Engineer: The site on our target, a YolD-like family protein from Staphylococcus, is largely helical and mixes greasy side chains with polar ones. A nanobody has to bury the grease while leaving the polar groups with hydrogen-bond partners.

The target is: MQHYPNNSKRFNQYIIDQNKITRPVLSDDQLAELNIRLHEALQYAQPVEVKFYNNGFVDSVRLTIYRIDAINYEIDGYVYNQQQRQKISIFDILDIVLLP

The starting nanobody is: EVQLVESGGGLVQPGGSLRLSCTTSTSTSGPVEMGWYRQAPGKQRELVASIDIFGVANYADSMKGRFTISRDNARNTVFLEMNNLTTEDTAVYYCNAKIYSRGGGVEDYWGQGTQVTVSS

Computed backbone of the complex, before any changes:
């Protein structure tokens, strides 16, 4: 009877680490567009899909944004169709797409 | 609550330079845009420059690269560097902060104003 040691957590972390990317750098034009979309989403309570840098990966989440925290440089939102809040650093935002 | 503290105004000769600063006090929700407006006697308040939370600046056309707005995120401070000043730049300069809220509200907060006088 053989039982292998449980190293799957370390192996999975090793694979994850090798697939990480560096933080993308956005142009001033891209940042200006993000600012416009962010304010429209907040002003009209329009749901958005936010793409953001997260510890080496690009993630996305669908949010309804209710606040922009310029002290901590974060957006605060509710995850679409869920009862969870999520905060995303302004500096991690890569794209904002307004949803119908 | 949001409070804005301005400094850096004063008297300067034509061709001179000034650097204005504005520090935002802490609050529960901060501004997404900060800027500088000015008002000369008998005129309406006009935008000079603004800078958004991403650090992207916007300038009124008449400022033509003589003025530079910047933001120090670590100190919650915005600056206006004014170069090659002329008598037409004489005005009270106001720091402004905008907070956008869900449902379409925009709240403006203003500093007390700082006098800039350009005179021979």
């Amino acid at each position: 009877m053989q039982h292998y040691p449980n190293n799957s957590k370390r192996f999975n972390q090793y694979i994850i680490d090798q697939n990480k990317i560096t933080r993308p750098v956005l142009s001033d034009d891209q940042l200006a567009e993000l600012n416009i979309r962010l304010h429209e989403a907040l002003q009209y309570a329009q749901p958005v899909e936010v793409k953001f840098y997260n510890n080496g990966f690009v993630d996305s989440v669908r949010l309804t944004i209710y606040r922009i925290d310029a002290i901590n440089y974060e957006i605060d939102g509710y995850v679409y169709n869920q009862q969870q809040r999520q905060k995303i650093s302004i500096f991690d935002i890569l794209d904002i797409v307004l949803l119908p | 609550e949001v409070q804005l503290v301005e400094s850096g105004g004063g008297l300067v000769q034509p061709g001179g330079s000034l650097r204005l600063s504005c520090t935002t006090s802490t609050s529960t929700s901060g501004p997404v845009e900060m800027g500088w407006y000015r008002q000369a006697p008998g005129k309406q308040r006009e935008l000079v420059a603004s800078i958004d939370i991403f650090g992207v600046a916007n300038y009124a056309d008449s400022m033509k690269g003589r003025f530079t707005i910047s933001r120090d995120n670590a100190r919650n401070t915005v600056f206006l560097e004014m170069n090659n000043l002329t008598t037409e730049d004489t005005a009270v300069y106001y720091c402004n902060a905008k907070i956008y809220s869900r449902g379409g509200g925009v709240e403006d907060y203003w500093g007390q104003g700082t006098q800039v006088t350009v005179s021979s």

Analyst: Every structure and binding outcome here is computed, not measured. Numbering runs sequentially along each chain, without an antibody scheme. Mutations are always in the binder, and the parent is the best design so far.

Engineer: V32 in CDR1 rests against target H39 and I68, while N58 in CDR2 has no steady partner. What do V32F and N58K do to predicted affinity?

Analyst: They lower it. No reliable pose emerges, so contacts cannot say which mutation is responsible.

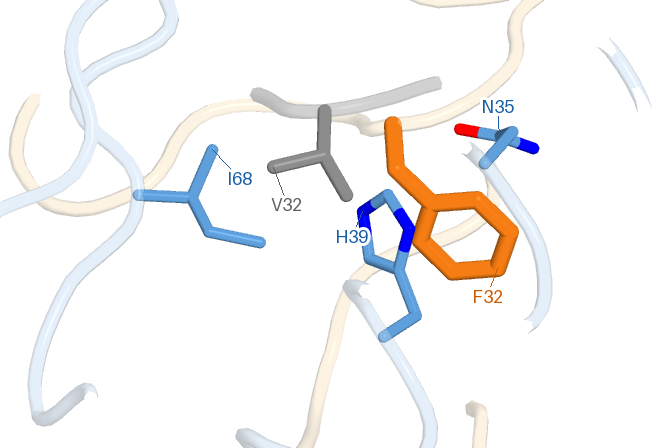
V32F beside target N35, H39 and I68, with the old side chain gray, the new one orange and target residues blue. Dashes in these pictures mark polar contacts in a single prediction; the discussion ignores those that don't recur across predictions.

Engineer: I53 in CDR2 touches target A70, Y73 and I90; V106 in CDR3 makes no lasting contact. What's the predicted effect of I53F with V106T?

Analyst: Negative. The ring adds bulk, but without a dependable pose, crowding is only a guess.

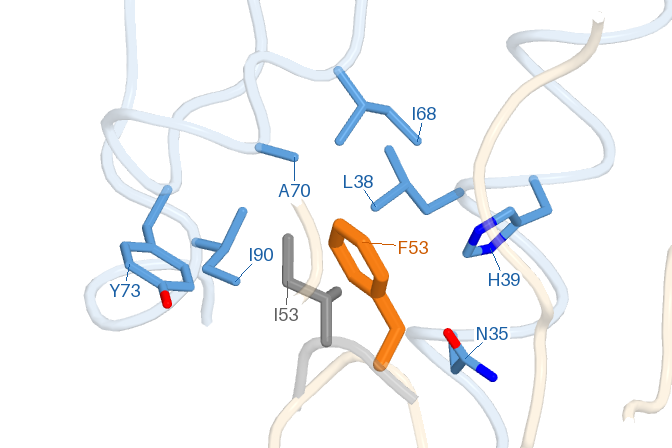
I53F near target A70, Y73 and I90.

Engineer: Next door, binder F54 covers target L31, L34, N35, L38 and I90. Where does I53L with F54L land relative to the parent?

Analyst: Below it in the predictions, with its placement uncertain. Both positions stay hydrophobic, which suggests that shape matters too.

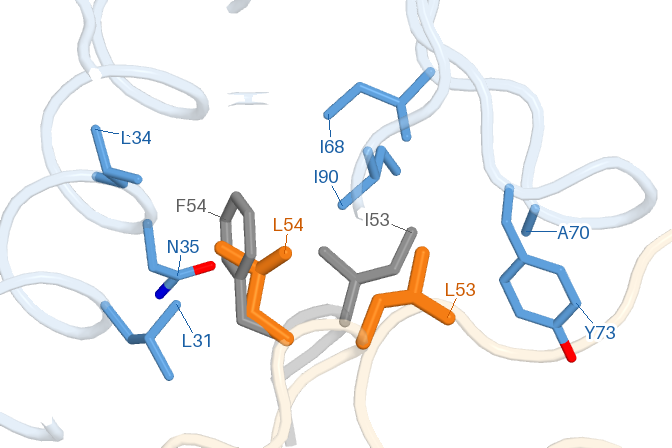
F54L and I53L among target L31, L34, A70 and I90.

Engineer: Binder D52 hydrogen-bonds to target N35. What do V32F, D52G and F54L together do to affinity?

Analyst: They are expected to lower it, and no clear pose forms. Glycine gives up that side-chain bond, but the cause is not isolated.

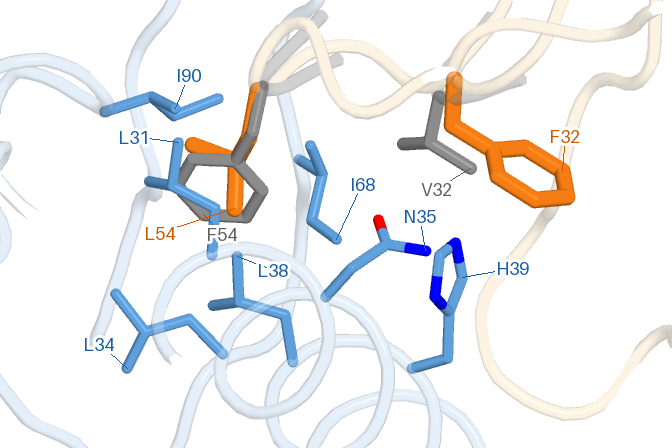
F54L and V32F with target L31, N35 and H39.

Engineer: What's the effect of D52G with I53K, at those same contacts with target N35 and A70, Y73 and I90?

Analyst: Negative, as modelled, with no settled pose. A charge may be costly on that nonpolar patch.

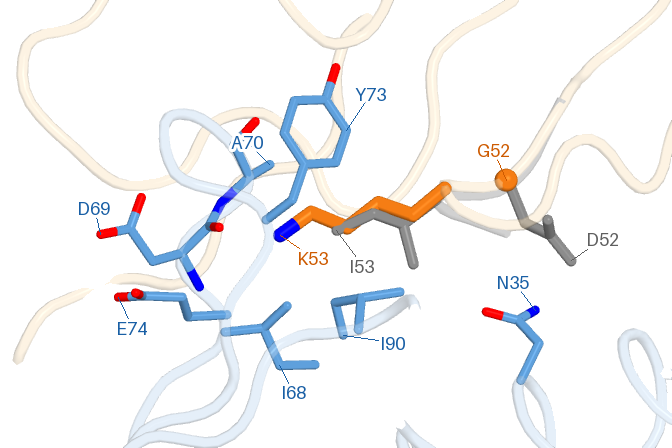
I53K and D52G, laid onto the parent's pose, near target N35, A70 and I90.

Engineer: G30 in CDR1 grazes target A70 and I71. Where does a design with G30T, I53F and F54L land?

Analyst: Below the parent. The predicted placement is too doubtful to explain why.

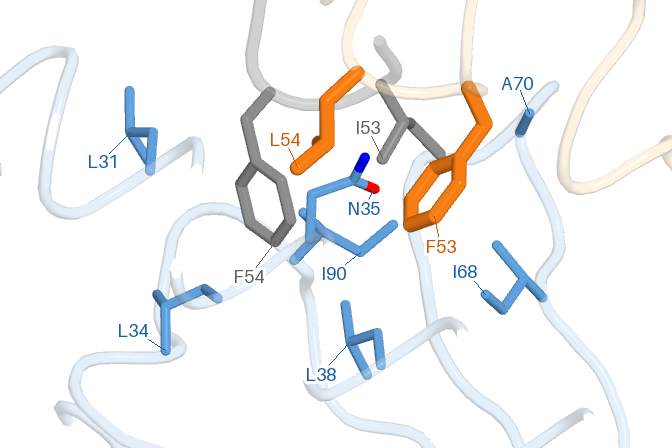
I53F and F54L near target L31, I68 and I90.

Engineer: Binder V32, D52 and I53 span target H39, N35 and the patch around A70. What do V32F, D52G and I53F do to predicted affinity?

Analyst: They raise it greatly, and this becomes the parent. The pose shifts: the backbones of binder F32 and F53 hydrogen-bond to target N35, both residues lean on target H39, and F53 also meets target I68 and I90. Binder V56 gains target D28, and binder Y100 gains target E40 and Q43.

Glycine, which now only brushes the target, may make room for backbone bonds to replace the aspartate's. Each mutation also appears in losing designs, so the benefit seems to lie in the combination.

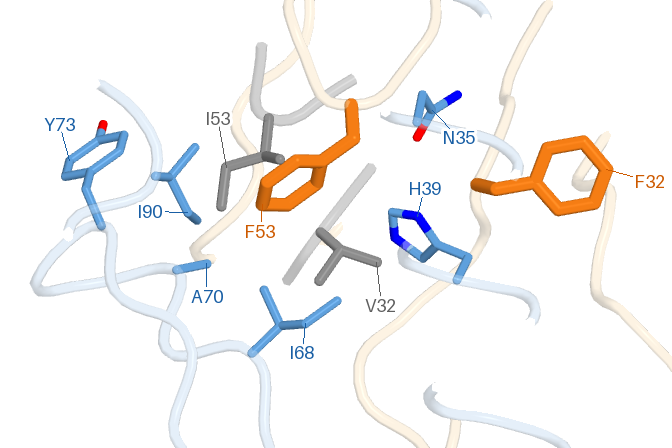
I53F and V32F with target N35, H39, I68 and I90.

Engineer: In this parent, binder S29 touches target L42, while binder F32 and G52 lie by target H39 and N35. What's the effect of S29V, F32S and G52H?

Analyst: Negative, by prediction. V29 keeps target L42, S32 keeps the backbone bond and target H39, and H52 reaches target L31, A32 and N35. CDR3 trades some contacts for others. Serine probably buries less surface than phenylalanine, though the contacts leave the cause open.

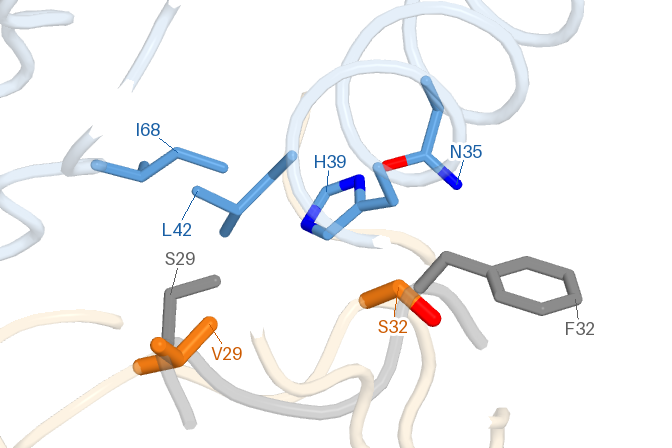
F32S and S29V beside target N35, H39 and L42.

Engineer: Binder F53 sits on target H39, I68 and I90. In CDR3, Y100 lies along target I36, H39, E40 and Q43, and the G105 backbone bonds to target Y44. Where do F53Y, Y100E and G105K land?

Analyst: Far below the parent, with no credible predicted pose. A buried hydroxyl could be costly, and glutamate could repel target E40.

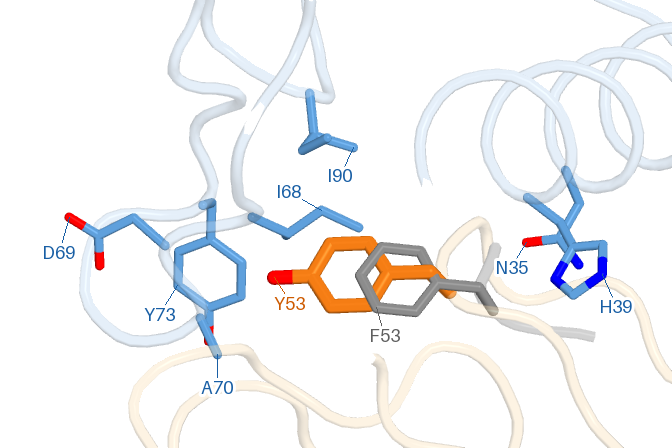
F53Y among target H39, I68 and I90.

Engineer: The backbone of binder G104 also bonds to target Y44, and binder V106 remains unengaged. What do G104R and V106T do to computed affinity?

Analyst: They lower it. The pose moves, and R104 finds no steady partner. T106 hydrogen-bonds to target H39, but binder F53 and Y100 both leave that histidine. The new bonds, including some from CDR1 to target I68, apparently do not repay the lost packing.

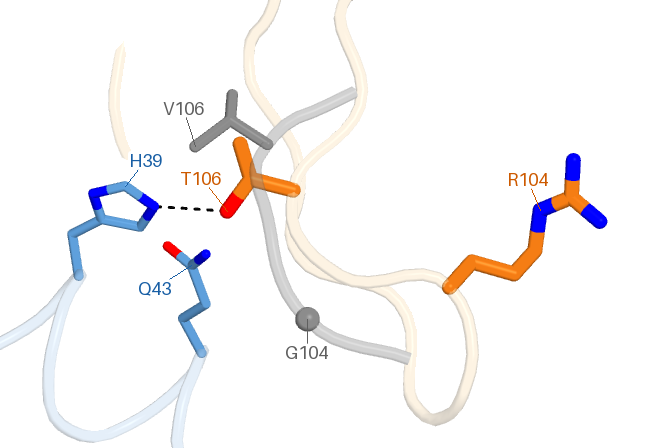
V106T and G104R near target H39 and Q43, with the parent laid onto the new pose.

Engineer: Binder G30 skims target H39, F32 presses on it, and F54 still covers the target's leucines. What's the predicted effect of G30M, F32Y and F54R?

Analyst: Strongly negative, with the pose unresolved. Arginine's charge among leucines is a plausible cause, though not an isolated one.

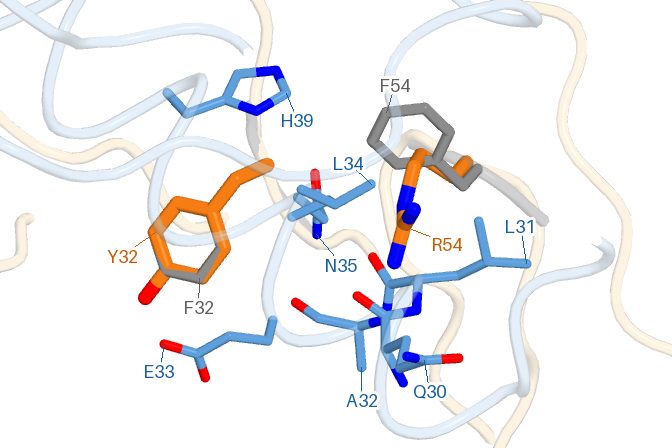
F54R and F32Y, laid onto the parent's pose, near target L31, L34 and H39.

Engineer: Beside F54 on that leucine patch, binder V56 touches target D28 and L31. Where does F54P with V56L land?

Analyst: Far below the parent, and the prediction cannot place it reliably. Proline may distort CDR2 next to its backbone bond with target N35.

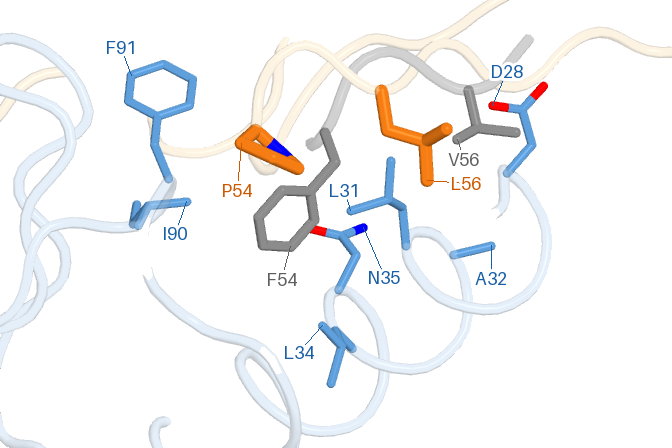
F54P and V56L with target D28, L31, L34 and N35.

Engineer: What do F54Y and Y100W do to affinity, enlarging the rings on the target's leucines and on its helix around H39?

Analyst: They sharply lower the predicted affinity, leaving no trustworthy pose. The hydroxyl or the bulkier indole may fit poorly; staying aromatic is not enough.

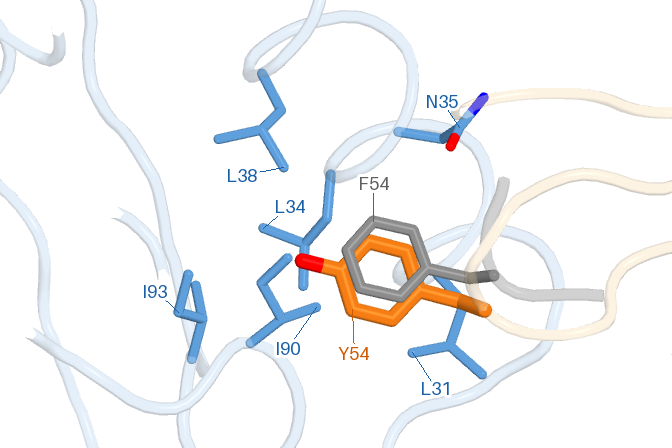
F54Y among target L31, L34, L38 and I90.

Engineer: V56A trims the residue on target D28 and L31, and Y100I replaces the ring along target H39, E40 and Q43. What's the effect?

Analyst: Strongly negative in the prediction, without a convincing pose. Shrinking both may remove too much packing.

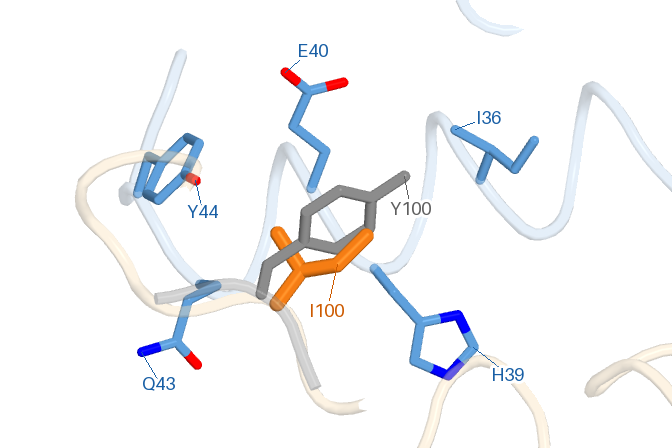
Y100I, laid onto the parent's pose, beside target H39, E40 and Q43.

Engineer: Binder F54 reaches from target L31 to L38 and I90, and binder V106 has no regular contact. Where does F54L with V106T land?

Analyst: Above the parent, as predicted, so both carry forward. L54 keeps target L31, L34 and N35, and T106 has no steady partner. Binder F32 gains target I36, while binder F53 loses target I90. Leucine plausibly suits the helix in this pose, although earlier F54L designs lose. The credit cannot be split between the two mutations.

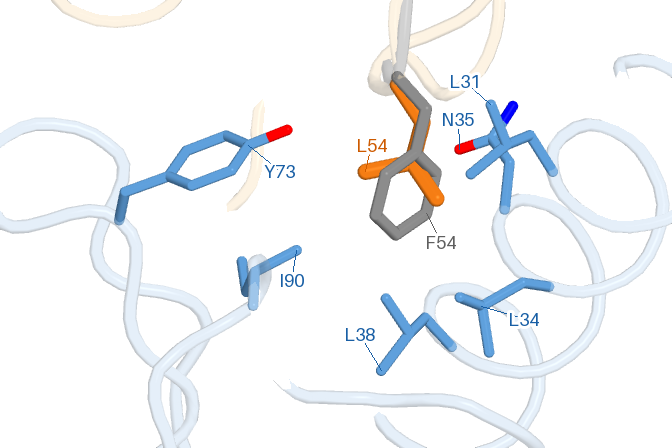
F54L beside target L31, L34 and N35.

Engineer: Binder N58 still lacks a partner, and Y100 now touches target H39, E40, Q43 and Y44. What do N58K and Y100I do to predicted affinity?

Analyst: They raise it, giving a new parent. I100 keeps those neighbours, K58 has no steady contact, and binder S101 loses a backbone bond to target Y44, so contacts don't explain the gain. Isoleucine is evidently acceptable here, which casts suspicion on V56A, or the different parent, for its earlier loss.

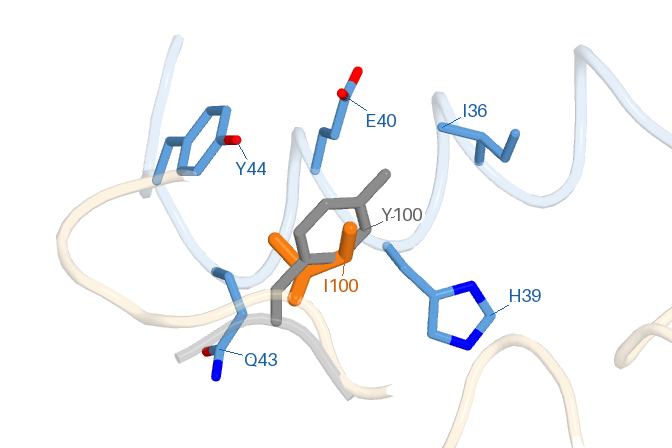
Y100I along target H39, E40, Q43 and Y44.

Engineer: Binder F53 now contacts target H39, I68 and A70, and R102 just grazes target Q43 and Y44. What's the predicted effect of F53V with R102W?

Analyst: Strongly negative. In a shifted pose, V53 meets target I68, A70 and I90 but not H39, and W102 reaches target A45, T64, Y66 and Y78. Binder F32 loses its bond to target N35, and binder L54 leaves target L31. The new patch seems to come at the expense of the central ones.

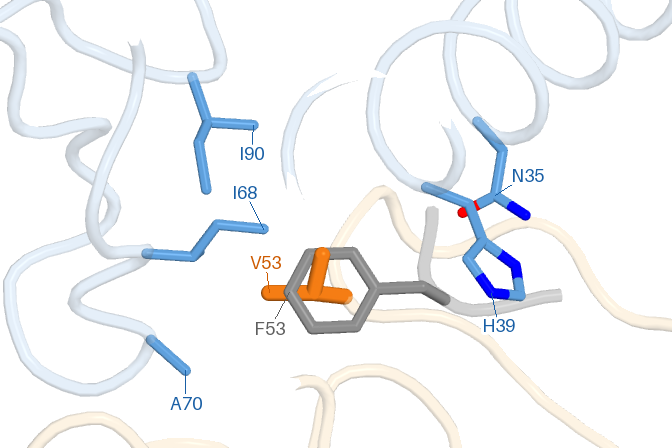
F53V near target H39, I68, A70 and I90.

Engineer: Which design is best overall?

Analyst: The one carrying V32F, D52G, I53F, F54L, N58K, Y100I and V106T. It is predicted to bind far better than the start, with a confidently modelled interface.

Its sequence is: EVQLVESGGGLVQPGGSLRLSCTTSTSTSGPFEMGWYRQAPGKQRELVASIGFLGVAKYADSMKGRFTISRDNARNTVFLEMNNLTTEDTAVYYCNAKIISRGGGTEDYWGQGTQVTVSS

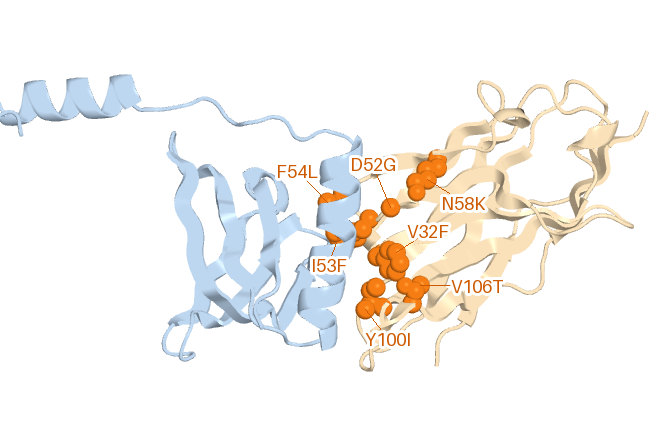
The final complex, with the target pale blue, the binder pale orange and side chains that differ from the start as orange spheres.

Engineer: What does this target want from a binder?

Analyst: The predictions favor surrounding target H39 with hydrophobic side chains: phenylalanines at binder positions 32 and 53, accompanied by glycine at 52, and isoleucine or tyrosine at 100. Target N35 takes its hydrogen bond from the binder's backbone. Binder L54 and V56 cover the region around target L31, and framework N73 bonds to target Y73.

They disfavor designs with charge or a hydroxyl at binder 53 or 54, proline at 54, or glutamate or tryptophan at 100, as well as new contacts that displace the central packing. All of these mutations come with others, and several appear in both winners and losers, so judge each side chain together with its neighbours.